# Reading a Helical Binder Against SaV Protein, Mutation by Mutation

Target, SaV protein (possibly one domain of it): MNYGTNKHYANEYGMELNEYFKHHFSYEELAGWYTMQVLKYLVRAGKKEGESYDKDRNKALDYAGELANLSNENELTEYTTDDIMGFAQDIADDFKQWKGERNNFKSEFTKEEIKAIDERYLEFIEEV

Starting binder, a 92-residue minibinder: SLREDFRELQRIFEYALQRLLGLDEETARAAYQVFLRFFLRAMRKALEKGVSPEEAFDAALDYWLDKDPDDPDDFAALAELLEEEEEEEEEE

Predicted structure:
Amino acid sequence: MNYGTNKHYANEYGMELNEYFKHHFSYEELAGWYTMQVLKYLVRAGKKEGESYDKDRNKALDYAGELANLSNENELTEYTTDDIMGFAQDIADDFKQWKGERNNFKSEFTKEEIKAIDERYLEFIEEV
Amino acid sequence: SLREDFRELQRIFEYALQRLLGLDEETARAAYQVFLRFFLRAMRKALEKGVSPEEAFDAALDYWLDKDPDDPDDFAALAELLEEEEEEEEEE
């Protein structure tokens, strides 16, 4: 069943989700969300088909602006958006290097090792 | 190893939160939970399709890198995934 025509009412959350996140996420959750996005766009810039490098970098800039606002509103730093972009680019470059090294490394897990990892990791996460 | 991959992911994200925002370590760890909830949910969906945990880790990374919150369909998918990671399904 194909739903190619329902974009105008994807859901009430879809049309209002920017405001939804700001109303429903805590300070820490917004920090996590914005940081996720900044790093994503800087890591991805120039690598997604159909998305220019500059377009992705501008998206990162928008989220870096949200981080600056969040930090200033909470009196944590006086960083500008450009300061954050510079710091984030260094981190994104580190991430890209690690991800590239991972892609060149092969590791095989047995089914038993897979199960053990899932069980232990889920228990660890439940600690908060 | 996958354990090392998760530790590196955590290290990078917690450092970013401290560096970009000036969060202390405890707050950065709490903020990292947003990304972790998303990532593990995406990874679980990949595991349900029968791929290895290493493949699921890569699939979750690619999913995160591909989705754009300013696209209405992608935004809805990301929001739904984050809300599904709420811990309300614990019985008892």

Every structure here is computed, and every verdict on binding comes from a structure prediction model's confidence in the interface, not from a lab experiment.

## The site

The target offers a greasy, mostly helical surface with charged residues around it. In the starting model, the binder's helix 1 lies along this surface. Its Leu9 and Ile12 meet target Phe95, Phe13 meets Met36 and Leu39, and Leu20 sits among Leu67, Ile84, Phe87, Ala88 and Ile91. Helix 2 places Phe35 and Phe38 against Met36. Helix 3 brings Phe57 to Trp98 and Arg102, and Trp64 to Met36, Leu39, Lys40 and Phe95.

Charge pairs surround the greasy contacts. Binder Asp5 and Asp58 pair with target Arg102, Asp62 with Lys99, and Asp68 with Arg44, Lys48 and Lys59.

Each design below makes two mutations in the parent sequence, the best design so far. Mutations are carried forward only when the pair is predicted to beat that parent; otherwise the parent stays as it is. Because mutations come in pairs, an outcome belongs to the pair unless another design separates them.

## Leu20Trp/Glu90Lys

Q: If the Leu20Trp/Glu90Lys variant were made, would it lose grip on the target?

A: Yes, its grip is predicted to loosen. Leu20, in helix 1, sits in a greasy patch of the target. Trp20 keeps all five of its neighbors and adds Thr35, Val38 and Leu39, yet nearby contacts suffer: Ala16 and Arg19 both lose Ile91. Perhaps the large ring crowds a space that suits leucine. Residue 90, near the binder's tail, has no steady contact in either form.

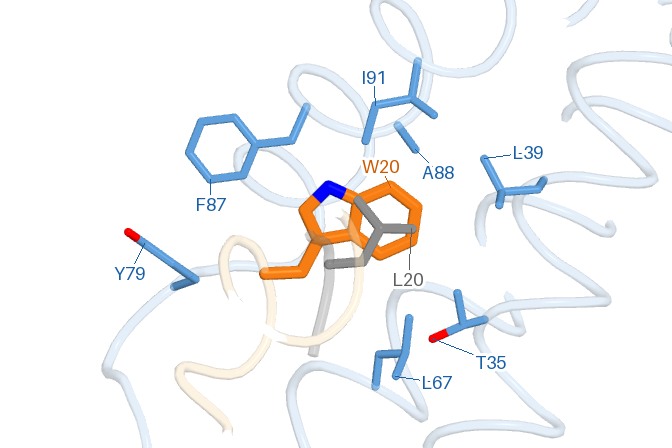
Close-up of Leu20Trp, with the old side chain in gray, the new one in orange and target residues Thr35, Leu39, Leu67, Tyr79, Phe87, Ala88 and Ile91 in blue. In every panel, a dashed line is a polar contact in that particular model; the description keeps to bonds found in a majority of the models.

## Leu2Phe/Arg3His

Q: Can Leu2Phe/Arg3His be regarded as beneficial for engagement of the target?

A: No, it is predicted to be inconsequential. Both residues lie at the start of helix 1. Leu2 rests on target Phe109, while Phe2 moves to Tyr121 as the modelled pose shifts. Arg3 has no steady partner, and His3 finds Phe124. One greasy contact is exchanged for others, which may be why the prediction hardly moves.

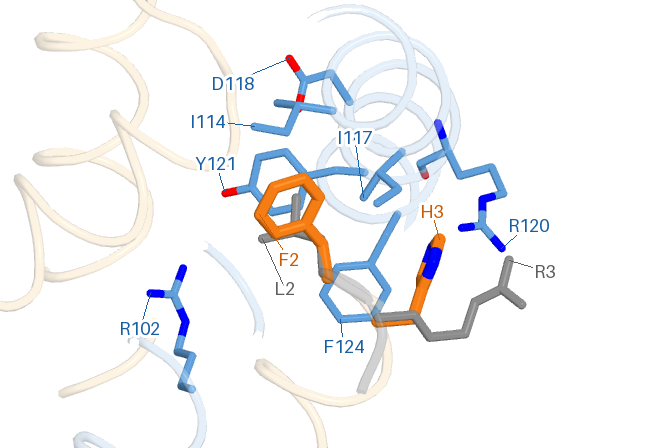
Close-up of Leu2Phe/Arg3His, the old binder laid onto the new pose, with target residues Arg102, Ile114, Ile117, Asp118, Arg120, Tyr121 and Phe124.

## Glu8Asp/Leu17Met

Q: Where does the Glu8Asp/Leu17Met variant stand relative to the parent sequence in binding the target?

A: Level with it, by prediction. In helix 1, Glu8 lies against target Trp98 but close to Asp94, a like charge. Asp8 keeps Trp98, adds a hydrogen bond to it and is no longer listed near Asp94. Leu17 touches Ala31 and Thr35; Met17 touches Gly32 and Thr35. Both replacements resemble the originals in character, which fits the small effect.

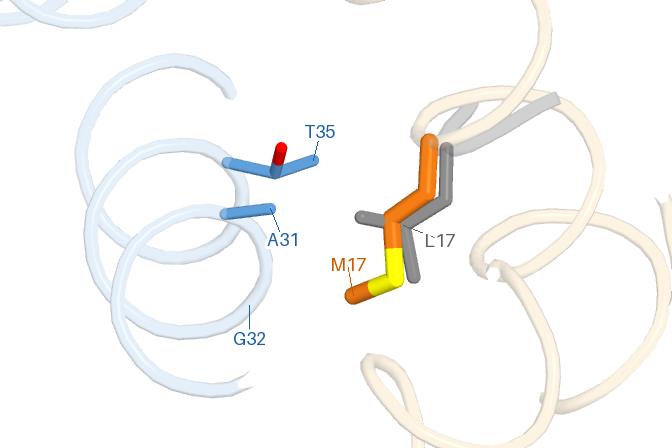
Close-up of Leu17Met, with target residues Ala31, Gly32 and Thr35.

## Thr27Phe/Phe57Glu

Q: If the Thr27Phe/Phe57Glu variant were made, would it lose grip on the target?

A: Yes, its grip is predicted to loosen. At the start of helix 2, Thr27 only grazes target Tyr27 and Glu28, and Phe27 contacts both more firmly. In helix 3, Phe57 lies against Trp98 and Arg102. Glu57 gains a salt bridge with Arg102 and touches Phe109, but gives up Trp98. A likely reason is that a charged side chain cannot replace an aromatic one beside tryptophan, though the pair leaves this unproven.

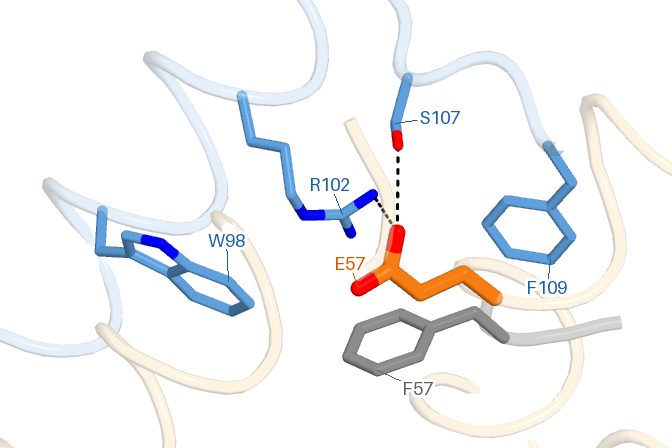
Close-up of Phe57Glu, with target residues Trp98, Arg102, Ser107 and Phe109.

## Arg19Tyr/Leu65Glu

Q: Can Arg19Tyr/Leu65Glu be regarded as beneficial for engagement of the target?

A: No, it is predicted to be detrimental. Arg19, in helix 1, lies along target Phe87 and Ile91; Tyr19 only skims them and Tyr79. In helix 3, Leu65 nestles against Lys40, Val43 and Lys99. Glu65 forms a salt bridge with Lys99 but loses its packing against all three, while its backbone bond to Arg44 survives. The new charge pair probably doesn't repay the lost greasy contact.

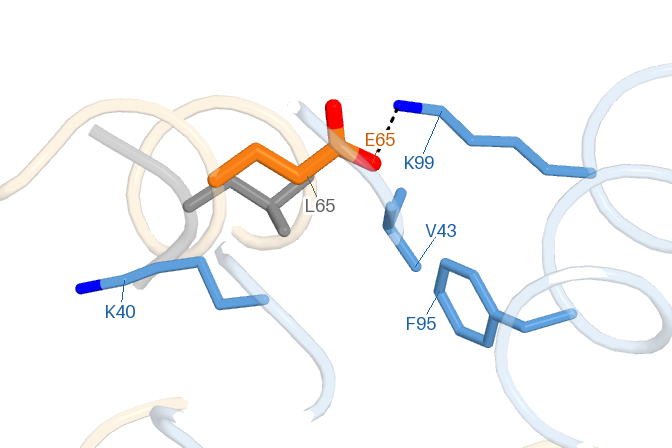
Close-up of Leu65Glu, with target residues Lys40, Val43, Phe95 and Lys99.

## Ala16Leu/Leu82Tyr

Q: Where does the Ala16Leu/Leu82Tyr variant stand relative to the parent sequence in binding the target?

A: Behind it, by prediction. Ala16, in helix 1, meets only target Ile91, while Leu16 also reaches Thr35, Leu39 and Ala88. The cost appears next door: Leu20 loses Ala88 and Ile91, and the pose shifts. The extra bulk may be displacing a neighbor. In helix 4, residue 82 trades Trp33 for Phe25, so it may share the blame.

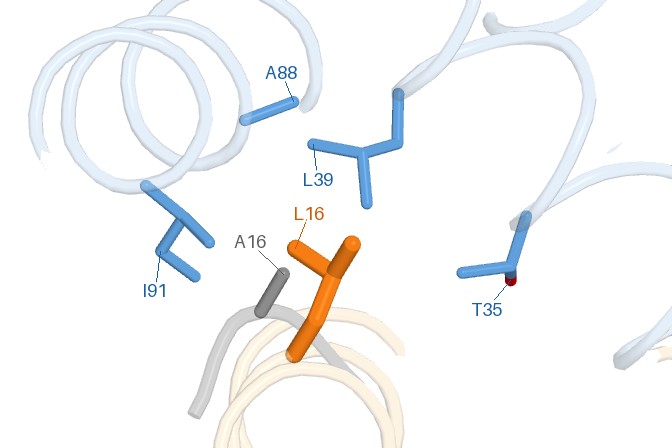
Close-up of Ala16Leu, with target residues Thr35, Leu39, Ala88 and Ile91.

## Glu8Met/Arg37Glu

Q: If the Glu8Met/Arg37Glu variant were made, would it lose grip on the target?

A: No, its grip is predicted to stay about the same. Met8 keeps the contact with target Trp98 and removes the negative charge near Asp94. In helix 2, Arg37 forms a salt bridge with target Glu29; Glu37, now a like charge, has no steady contact. A gain at one position may offset a loss at the other, but this pair cannot show it.

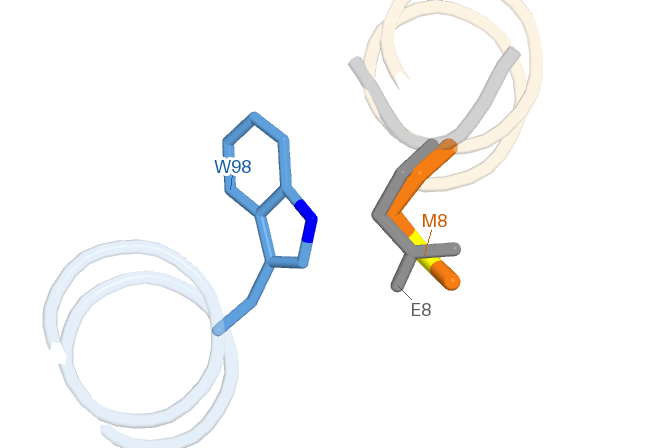
Close-up of Glu8Met, with target residue Trp98.

## Arg19Met/Asp68Trp

Q: Can Arg19Met/Asp68Trp be regarded as beneficial for engagement of the target?

A: No, it is predicted to be strongly detrimental. Asp68, in the loop after helix 3, bonds to target Tyr41 and forms salt bridges with Arg44, Lys48 and Lys59. Trp68 has no charge to offer them and merely grazes Gln37 and Lys40. That loss probably matters most, although Met19 also gives up Ile91 while keeping Phe87, and the whole pose shifts.

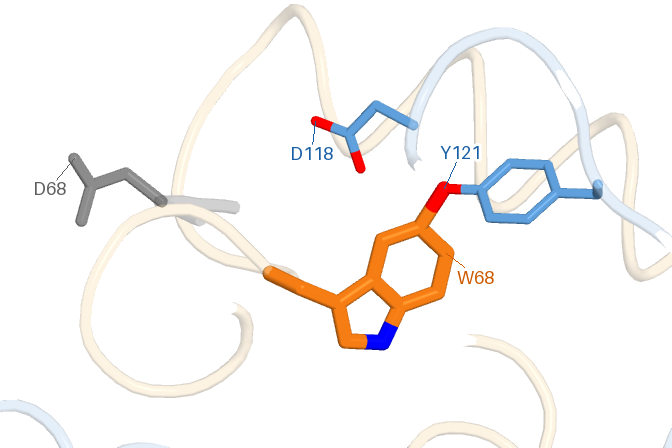
Close-up of Asp68Trp, the old binder laid onto the new pose, with target residues Asp118 and Tyr121.

## Phe13Leu/Ala76Phe

Q: Where does the Phe13Leu/Ala76Phe variant stand relative to the parent sequence in binding the target?

A: Far behind it, by prediction. Phe13, in helix 1, touches target Met36 and Leu39; the smaller Leu13 keeps only Met36. In helix 4, Ala76 is idle, whereas Phe76 lands on target Ala10. Elsewhere, Phe38 loses Met36, and Trp64 loses its hydrogen bond to the Met36 backbone. Lost aromatic bulk at position 13 may contribute, but the pair doesn't show which mutation does the damage.

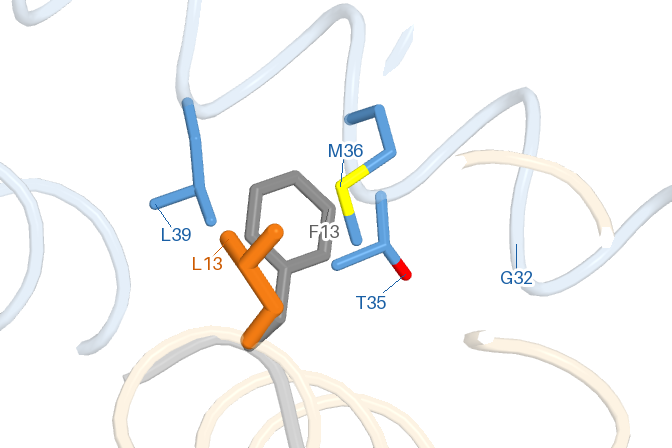
Close-up of Phe13Leu, with target residues Gly32, Thr35, Met36 and Leu39.

## Ser1Arg/Phe38Leu

Q: If the Ser1Arg/Phe38Leu variant were made, would it lose grip on the target?

A: Yes, its grip is predicted to loosen. Ser1 grazes target Phe105, and Arg1 grazes Lys106, a like charge. In helix 2, residue 38 touches Met36 as either phenylalanine or leucine. The smaller side chain may cover that methionine less well, but the contacts alone don't settle the matter.

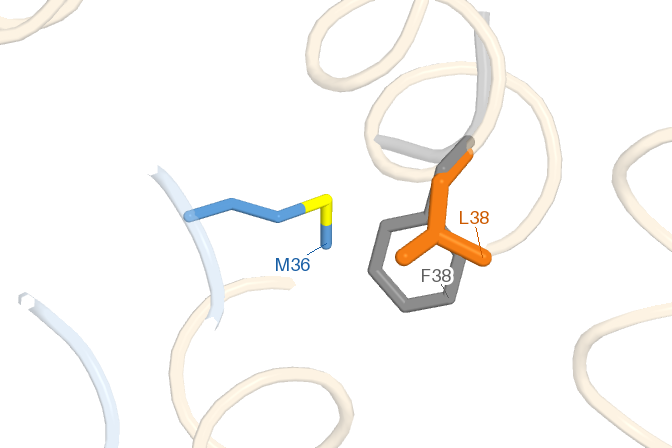
Close-up of Phe38Leu, the old binder laid onto the new pose, with target residue Met36.

## Leu17Val/Ala31Gly

Q: Can Leu17Val/Ala31Gly be regarded as beneficial for engagement of the target?

A: No, it is predicted to be inconsequential. Val17 keeps target Thr35 but drops Ala31. In helix 2, Ala31 sits on Glu28, which Gly31 touches only lightly. Both mutations trim small greasy side chains, and gains elsewhere, such as Ile12 meeting Trp98, may compensate. Leu21 also loses its backbone bond to Ser71 here, so that loss alone need not signal a worse prediction.

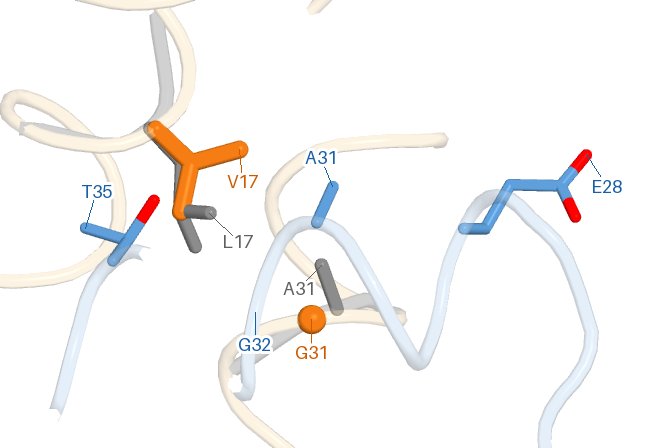
Close-up of Leu17Val/Ala31Gly, with target residues Glu28, Ala31, Gly32 and Thr35.

## Arg19Tyr/Thr27Tyr

Q: Where does the Arg19Tyr/Thr27Tyr variant stand relative to the parent sequence in binding the target?

A: Far behind it, by prediction. Tyr19 leaves target Phe87 and Ile91 and only skims Tyr79. The binder's new Tyr27 settles on target Glu28. Nearby, Leu17 loses Ala31 and Leu20 loses Leu67. Arg19Tyr has now appeared in two weaker pairs, with poorer contact each time, so tyrosine seems a doubtful replacement for arginine here.

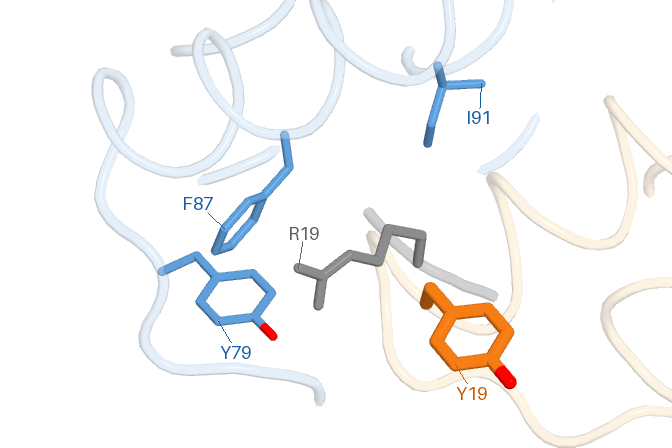
Close-up of Arg19Tyr, with target residues Tyr79, Phe87 and Ile91.

## Leu23Lys/Val51Ala

Q: If the Leu23Lys/Val51Ala variant were made, would it lose grip on the target?

A: Yes, its grip is predicted to loosen. Leu23, in the loop after helix 1, covers target Tyr27; Lys23 has no steady contact. Residue 51, in a later loop, touches nothing before or after. The likelier cause is therefore the exchange of a greasy side chain for a charged one at position 23, though the pose also shifts.

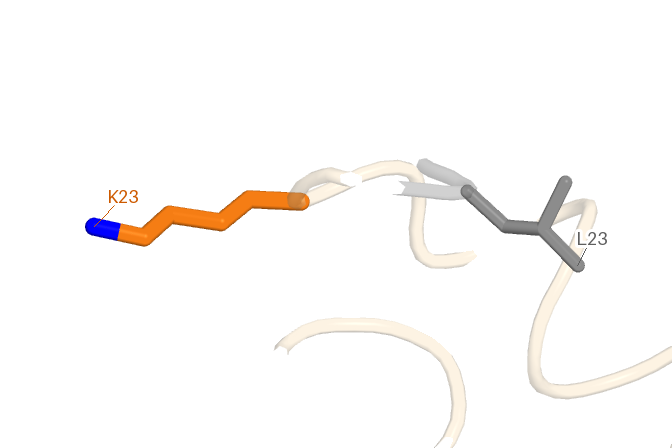
Close-up of Leu23Lys, the old binder laid onto the new pose, with no target residue close enough to be drawn.

## Leu40Arg/Leu78Ile

Q: Can Leu40Arg/Leu78Ile be regarded as beneficial for engagement of the target?

A: Yes, it is predicted to be beneficial, and both mutations join the parent sequence. In helix 2, Leu40 rests on target Tyr121, while Arg40 has no steady contact in this model. In helix 4, Leu78 grazes Trp33, which Ile78 meets more firmly. That greasy contact may help, but the contacts explain the gain only in part.

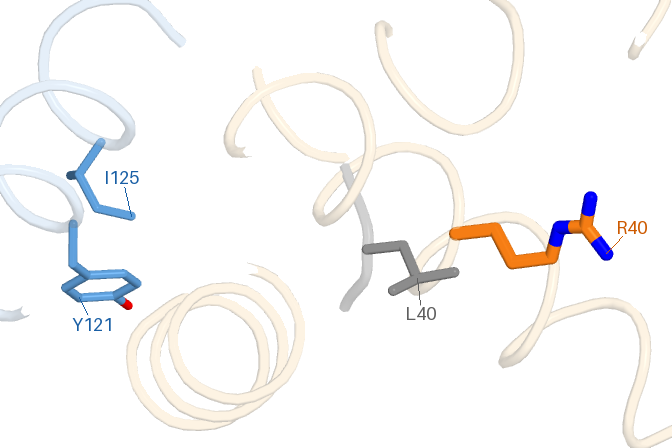
Close-up of Leu40Arg, with target residues Tyr121 and Ile125.

## Leu21Tyr/Phe57Tyr

Q: Where does the Leu21Tyr/Phe57Tyr variant stand relative to the new parent sequence in binding the target?

A: Far behind it, by prediction. Tyr21, at the end of helix 1, gains contacts with target Tyr27, Leu70 and Leu76 and a hydrogen bond to Asn74. Tyr57 keeps Trp98 and Arg102. Even so, Leu23 loses Tyr27, Phe38 loses Met36, and Trp64 loses its bond to the Met36 backbone. The larger Tyr21 may disturb its surroundings; more contacts at one residue don't guarantee a better predicted interface.

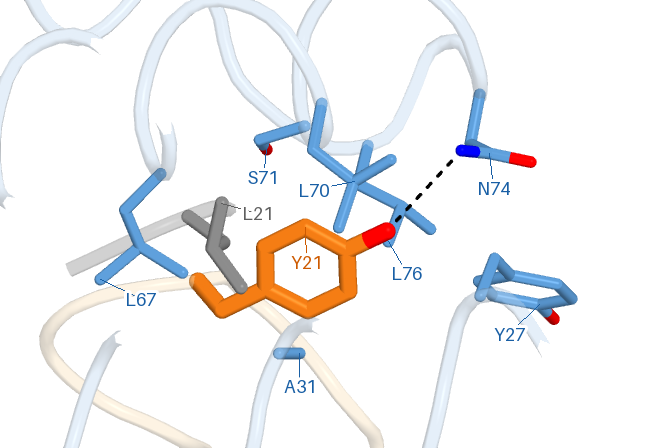
Close-up of Leu21Tyr, with target residues Tyr27, Ala31, Leu67, Leu70, Ser71, Asn74 and Leu76.

## Leu65Gln/Lys67Trp

Q: If the Leu65Gln/Lys67Trp variant were made, would it lose grip on the target?

A: Yes, its grip is predicted to loosen greatly. Gln65 keeps target Val43 and Lys99 but loses Lys40. Trp67 gains Trp33 and Gln37, and its backbone still bonds to Lys40. Between them, Asp66 loses its salt bridge with Lys48 and its backbone bond to Arg44. As with Glu65 earlier, a polar side chain at position 65 appears in a weaker pair, which suggests that leucine suits this spot.

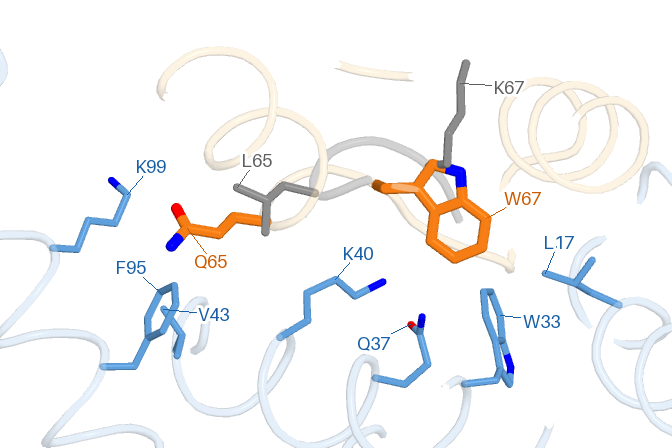
Close-up of Leu65Gln/Lys67Trp, with target residues Leu17, Trp33, Gln37, Lys40, Val43, Phe95 and Lys99.

## Leu20Met/Phe75Gln

Q: Can Leu20Met/Phe75Gln be regarded as beneficial for engagement of the target?

A: Yes, it is predicted to be beneficial, and both mutations join the parent sequence. Met20 remains greasy and touches target Val38, Ile84, Ala88 and Ile91, giving up Leu67 and Phe87. In helix 4, Gln75 keeps Leu17 but loses Tyr9. Asp68 also gains a salt bridge with Lys40, and Leu82 gains Trp33. Methionine may fit where tryptophan crowds, but the share due to each mutation is unknown.

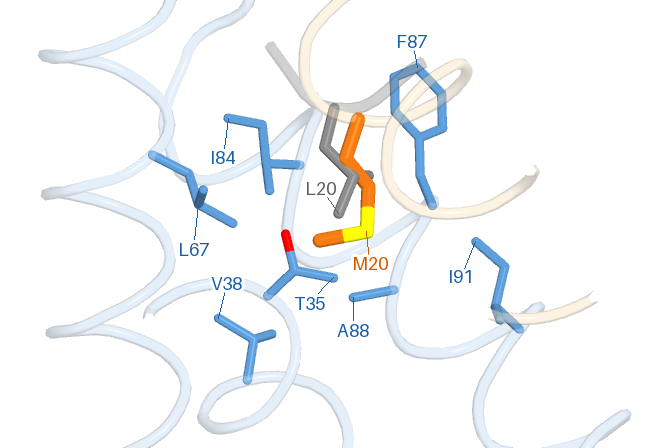
Close-up of Leu20Met, with target residues Thr35, Val38, Leu67, Ile84, Phe87, Ala88 and Ile91.

## Leu36Tyr/Arg44Ala

Q: Where does the Leu36Tyr/Arg44Ala variant stand relative to the current parent sequence in binding the target?

A: Level with it, by prediction. Both residues belong to the binder's helix 2. Leu36 grazes target Val128, and binder Arg44 grazes Tyr121 and Ile125; their replacements have no steady contact. Little is there to lose, which fits the unchanged prediction.

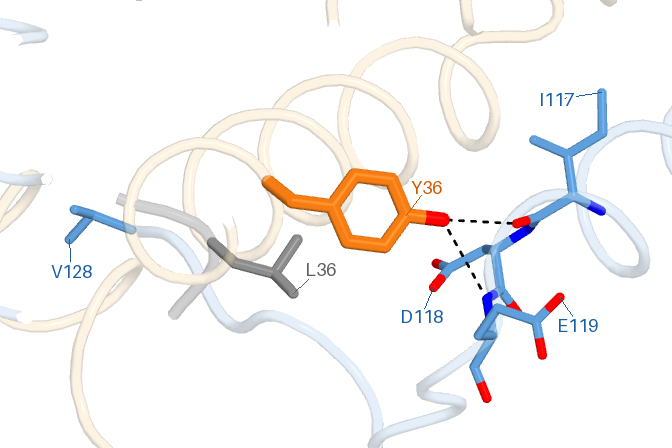
Close-up of Leu36Tyr, with target residues Ile117, Asp118, Glu119 and Val128.

## The best design

The best design carries Leu20Met, Leu40Arg, Phe75Gln and Leu78Ile, and is predicted to bind far better than the starting sequence. In its model, Arg40 hydrogen-bonds to the backbone of target Ile125 and Val128, contacts absent when that mutation first appears. Ile78 touches Leu17 and Trp33.

Best design: SLREDFRELQRIFEYALQRMLGLDEETARAAYQVFLRFFRRAMRKALEKGVSPEEAFDAALDYWLDKDPDDPDDQAAIAELLEEEEEEEEEE

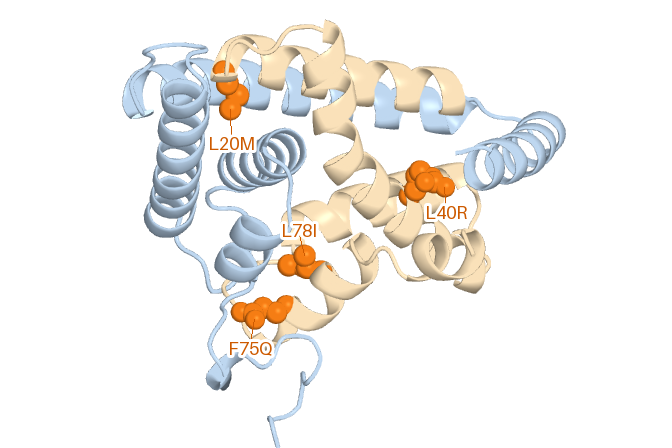
The whole final complex, with the target in pale blue, the binder in pale orange and the side chains that differ from the start shown as orange spheres.

## What this target wants from a binder

The predictions favor a greasy core with well-placed charges around it. Along helix 1, they favor phenylalanine at 13, a small residue at 16, leucine at 21 and a flexible, medium-sized greasy residue at 20. Leucine at 23 covers target Tyr27. Positions 8 and 17 appear more tolerant, since two different replacements at each leave the prediction level.

On helices 2 and 3, the predictions favor phenylalanine at 38 and 57 and leucine at 65. Trp64 is never mutated, but its contacts with Met36 and its neighbors persist in the best model. Acidic residues suit the target's basic patch: Asp68 faces Lys40, Arg44 and Lys48, while Asp58 and Asp62 meet Arg102 and Lys99. Arginine looks useful at 40 and safer than tyrosine or methionine at 19.

What to avoid, on this evidence, is oversized aromatics at 20 and 21, polar or charged side chains at 23 and 65, and loss of the acid at 68. Most of these lessons come from paired mutations, so they are leanings to test one change at a time, not settled rules.